# Fitting a minibinder to a DUF2199 protein

How can a small helical protein grip a surface where prolines, alanines and other nonpolar residues lie among charged side chains? It must cover the greasy patches without stranding charges away from water. That is the problem posed by this site on a DUF2199 domain-containing protein from Streptomycetaceae.

Target sequence: MDPERPGFAHPLPHLIGELSPAEQAERVTVDTGAVMVAEGVGNFLKVRLPIRLDDGRTVVHLAWVRLAAEVIEDYTRRVHDGTLEGHRFEGRLGNAIEPWGEELLQAPVLLGGQREEAGGSIRPSEVLDSEHPLLARILRESWPAAFVLGDRDPGRPSDS

Starting 72-residue binder: MTLLEFVQSLTLNEEQKKALAEFLIEALEEARDESKEQLDATDDIDERFDINESYGDFFNGVIQSVGYLRGR

Every complex here is a computed model, so each binding outcome is a prediction rather than a measurement. All substitutions are in the binder, and each mutant is built on and compared with the current lead, initially the starting design.

## 1. I25->V, F49->W, N52->D

I25 rests on target P21, A22 and A25, F49 on G7, F8 and A9, and N52 on A9 and P11. What follows from resizing two and charging the third?

Result: The mutant ranks lower, with no reliable placement on the target to reveal why.

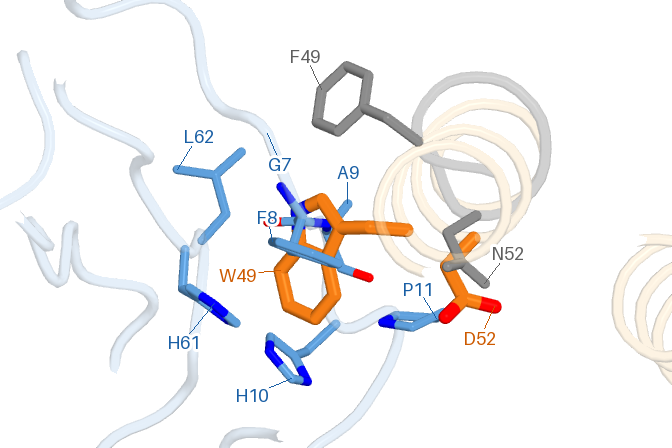
F49->W and N52->D overlaid on the earlier pose near target F8, A9 and P11, with old side chains gray, new ones orange and target residues blue. Dashes in these pictures mark polar contacts in a single prediction; the text goes by what most predictions agree on, which may be fewer bonds.

## 2. L28->F, E53->D, R72->Y

L28 touches target P21, E53 grazes A9, and R72 hydrogen-bonds to the backbone of A25 and E26. Do two rings and a shorter acid suit these spots?

Result: This is a predicted loss, and the pose is uncertain. Losing arginine's backbone bonds may contribute.

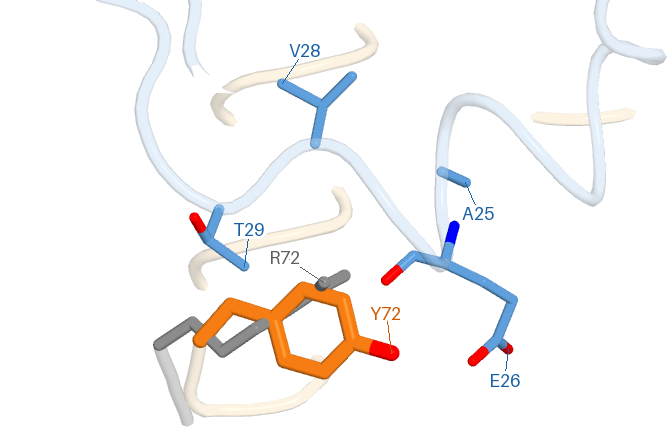
R72->Y overlaid on the earlier pose near target A25 and E26.

## 3. D46->M, N60->R

On helix 3, D46 meets target P154 and N60 meets target D31. What do longer side chains bring?

Result: The mutant ranks far higher and becomes the current lead. In a shifted pose, M46 lies against target F8, L149 and P154. R60 reaches target P11, L12 and M36 and forms a salt bridge with D31, though it nears positive K46. Added nonpolar contact and a less negative binder may both help.

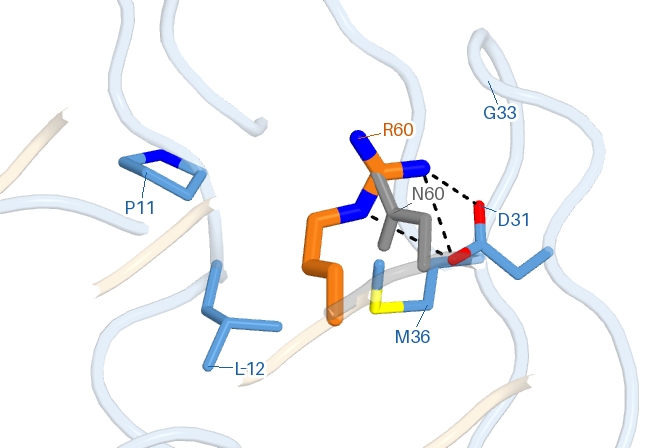
N60->R beside target P11, L12, D31 and M36.

## 4. L28->M, Q64->F, V66->A

L28 contacts target P21, Q64 hydrogen-bonds to D31, and V66 covers A25. How does an entirely nonpolar trio fare?

Result: The modelled interface deteriorates sharply, leaving no dependable pose. Phenylalanine cannot replace glutamine's hydrogen bond, which is one possible cause.

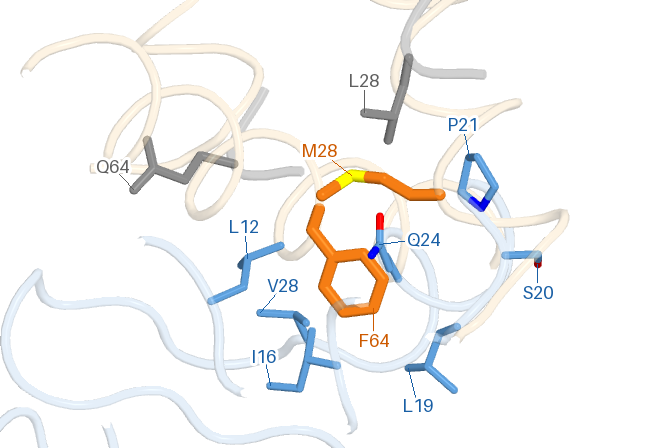
Q64->F and L28->M overlaid on the earlier pose near target P21, Q24 and V28.

## 5. I25->E, F49->H, I63->L

I25 sits on target P21, A22 and A25, F49 now on F8, H10 and H61, and I63 on Q24 and V28. Is more polarity welcome?

Result: The set is predicted to be strongly deleterious. Placement is unresolved, but burying glutamate against proline and alanines would plausibly be costly.

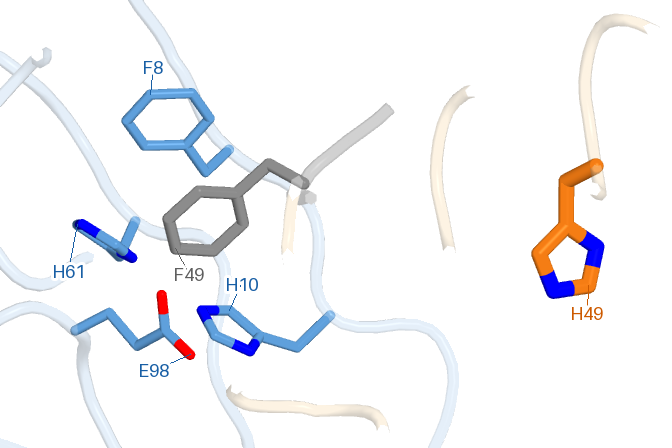
F49->H overlaid on the earlier pose near target F8, H10 and H61.

## 6. R32->Y, D44->W, F59->I

R32 bonds to the target backbone at G17 and L19 and touches P21. Loop residue D44 meets target R152, and F59 meets L12. What does redistributing aromatic rings do?

Result: It ranks far worse, and no trustworthy contacts emerge to explain it.

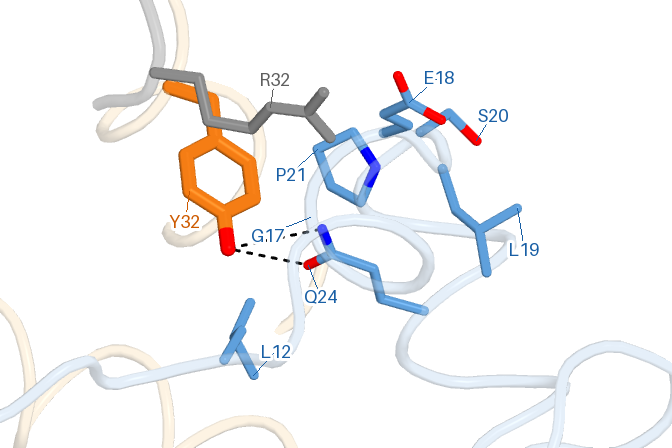
R32->Y beside target G17, L19 and P21.

## 7. G56->S, R60->N, Q64->K

G56 skims target P11, while R60 and Q64 both engage target D31. What if the positive charge moves a helical turn along and glycine gains a side chain?

Result: A large predicted loss follows, without a settled pose. The three effects cannot be separated.

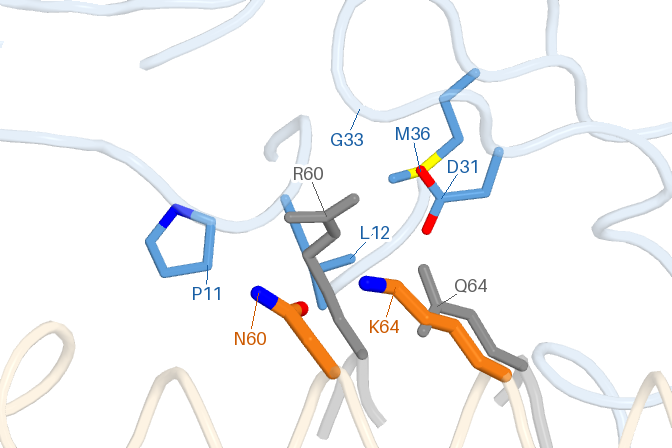
R60->N and Q64->K overlaid on the earlier pose near target D31 and M36.

## 8. M46->D, D57->N, R60->N

M46 contacts target F8, L149 and P154, D57 brushes P11, and R60 pairs with D31. What happens when two starting residues return and an acid becomes an amide?

Result: The modelled interface improves greatly, making this the current lead. The pose shifts: D46 grazes target R5, N60 meets V30, and binder I45 settles on target G7, F8 and P154.

Only D57->N separates this mutant from the start, which it also far outranks, so that substitution earns the credit. N57 has no persistent target contact, so direct interaction does not explain the gain. Removing a negative charge may ease the approach to the target's acidic residues.

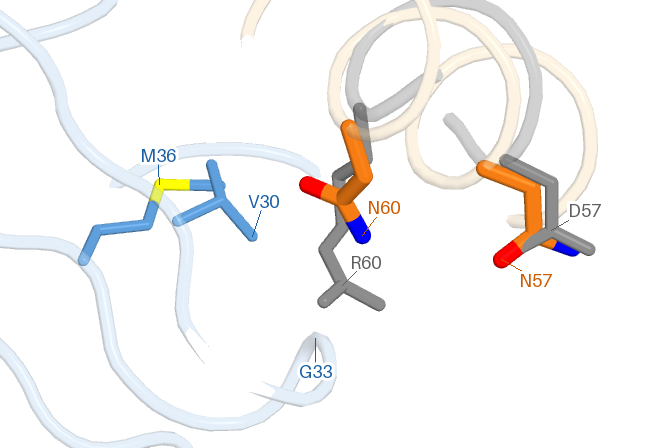
R60->N and D57->N with target V30, G33 and M36, the old binder overlaid on the new pose.

## 9. R48->K, R70->M

R48 lies against target R152 despite their like charges, and R70 forms a salt bridge with target E26. How do lysine and methionine compare?

Result: The pair ranks far lower and cannot be placed reliably. Loss of the salt bridge is a plausible contributor.

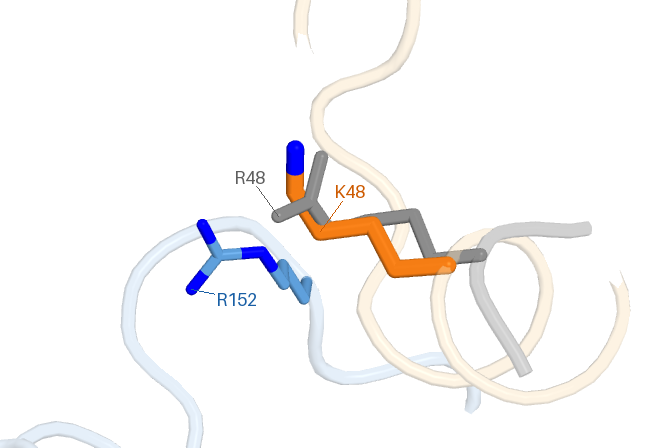
R48->K overlaid on the earlier pose near target R152.

## 10. I25->L, R32->S

On helix 2, I25 spans target P21, A22 and A25, and R32 leans on P21. What do an isomer and a small alcohol change?

Result: They bring a large predicted loss. L25 keeps target P21 and A25 but loses A22, and S32 makes no lasting contact. Thinner coverage of this target helix may be responsible.

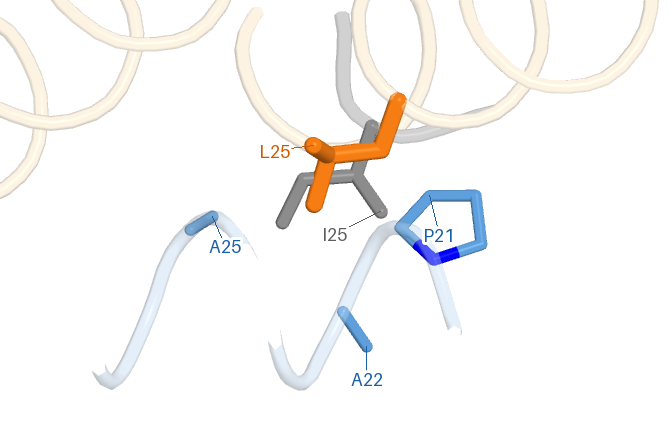
I25->L beside target P21, A22 and A25.

## 11. I45->A, D46->Y

I45 covers target G7, F8 and P154, whereas D46 hardly reaches R5. What if the bulk moves one position along?

Result: The mutant ranks much worse. In a shifted pose, Y46 bonds to the backbone of target F147 and contacts V148, L149 and G150, while A45 only grazes E98. The new contacts apparently fail to repay those lost.

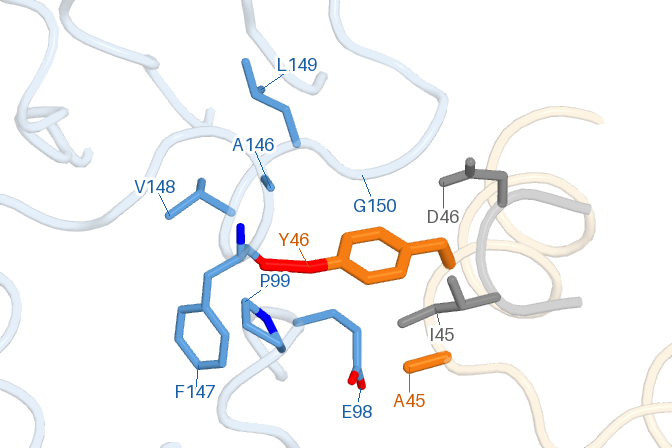
I45->A and D46->Y near target E98, F147 and L149, the old binder overlaid on the new pose.

## 12. I25->V, F59->W

I25 contacts target P21, A22 and A25, and F59 nestles among L12, Q24, V28 and M36. How does shrinking one and enlarging the other work out?

Result: It ranks lower. W59 adds contact with target I16 and a hydrogen bond to Q24, but V25 loses A25, and binder N60 and I63 leave target V30. Those losses may outweigh the additions.

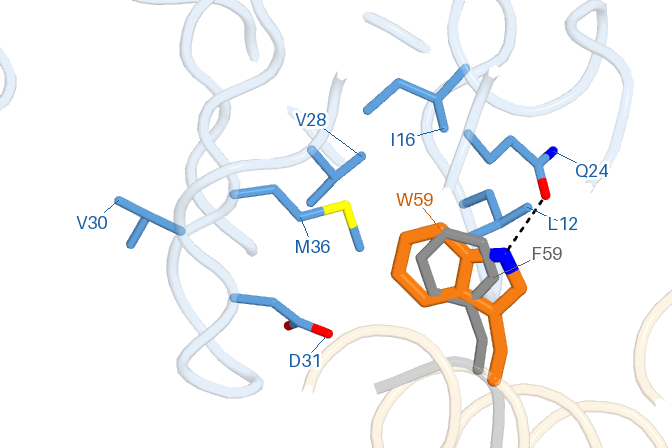
F59->W among target L12, I16, Q24, V28 and M36.

## 13. I25->F, Y55->Q, F59->Y

Y55 rests on target P11 and L12, while I25 and F59 hold the patches just described. Does a different aromatic arrangement fit?

Result: The modelled interface deteriorates markedly, with no clear pose. Crowding at binder position 25 or losing the ring at 55 could contribute.

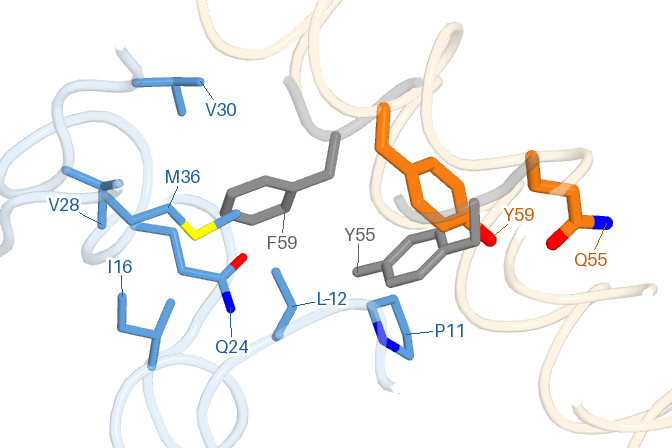
F59->Y and Y55->Q overlaid on the earlier pose near target P11, L12 and Q24.

## 14. E29->I, F49->V, Y55->V

E29 touches target P21, F49 fits against P6, F8, A9 and L62, and Y55 covers P11 and L12. What do compact, branched side chains offer?

Result: They are predicted to be highly deleterious, and placement is doubtful. Valine's short reach and modest helix preference may both matter.

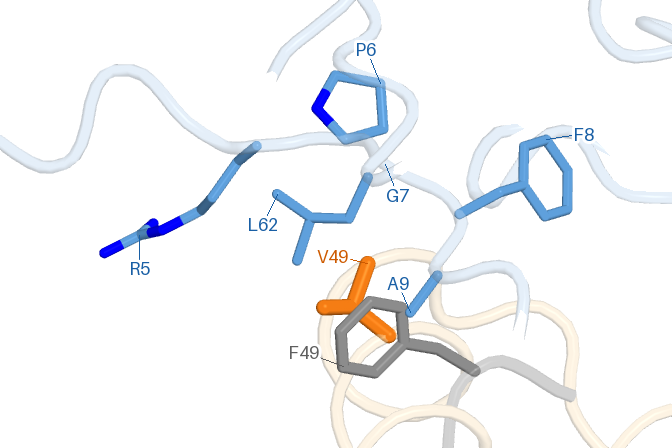
F49->V beside target P6, F8, A9 and L62.

## 15. L28->P, F49->L, Q64->K

L28 lightly touches target P21 and Q24, F49 occupies the patch around F8, and Q64 skims V30. How does this combination compare?

Result: It ranks far worse, with no convincing pose. Proline may disrupt helix 2, although its effect is not isolated.

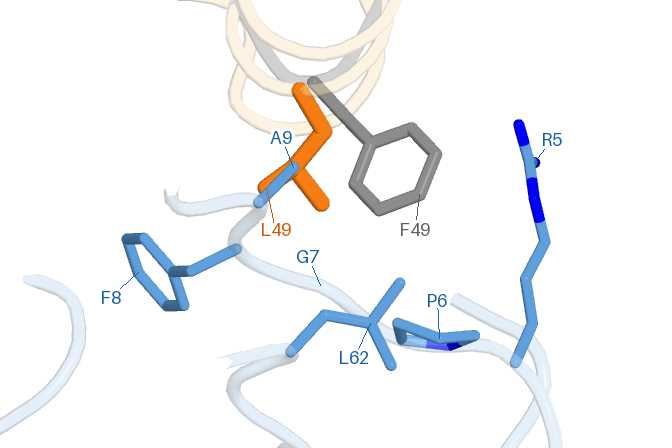
F49->L overlaid on the earlier pose near target P6, F8 and L62.

## 16. R32->F, F59->L

R32 meets target P21, and F59 contacts L12, Q24, V28 and M36. What comes of adding one ring and removing another?

Result: The predicted loss is large. F32 finds no stable partner and L59 retains only target L12, suggesting that leucine underfills this patch.

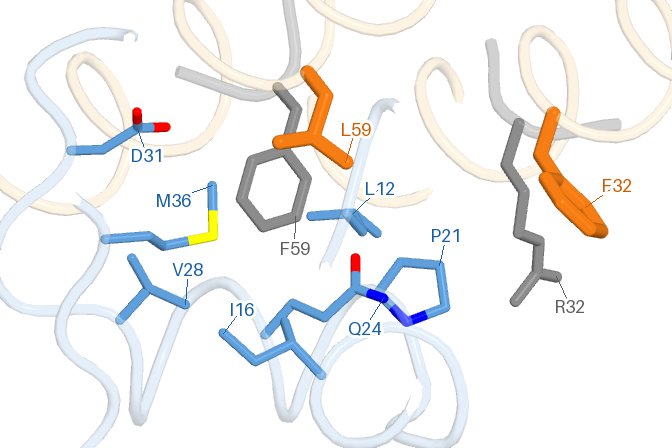
F59->L and R32->F near target L12, P21, V28 and M36.

## What does this target want?

Mutant 8 ranks best overall and carries just D57->N relative to the start.

Final sequence: MTLLEFVQSLTLNEEQKKALAEFLIEALEEARDESKEQLDATDDIDERFDINESYGNFFNGVIQSVGYLRGR

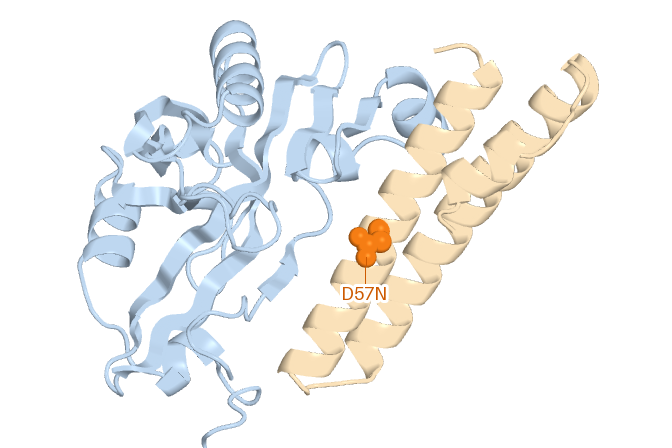
The final complex, with the target pale blue, the binder pale orange and the D57->N side chain as orange spheres.

The predictions favor a closely fitted, largely nonpolar face. Binder I25, I63 and V66 supply branched side chains for the target helix around A25, and I45 does so near target F8 and P154. Aromatic rings cover the broader patches: F49 at target F8 and L62, Y55 at P11 and L12, and F59 at L12, V28 and M36.

Polar partners complete the interface. Binder R70 pairs with target E26, while N52 and R72 hydrogen-bond to the target backbone. At binder position 57, a neutral amide is favored over an acid, the only preference isolated by a single difference.

The remaining cautions rest on combined substitutions. The predictions disfavor replacing binder I25, F49, Y55 or F59, trimming I45, or giving up the arginines at 32, 70 and 72. Extra local contacts do not ensure a predicted gain when packing elsewhere is lost.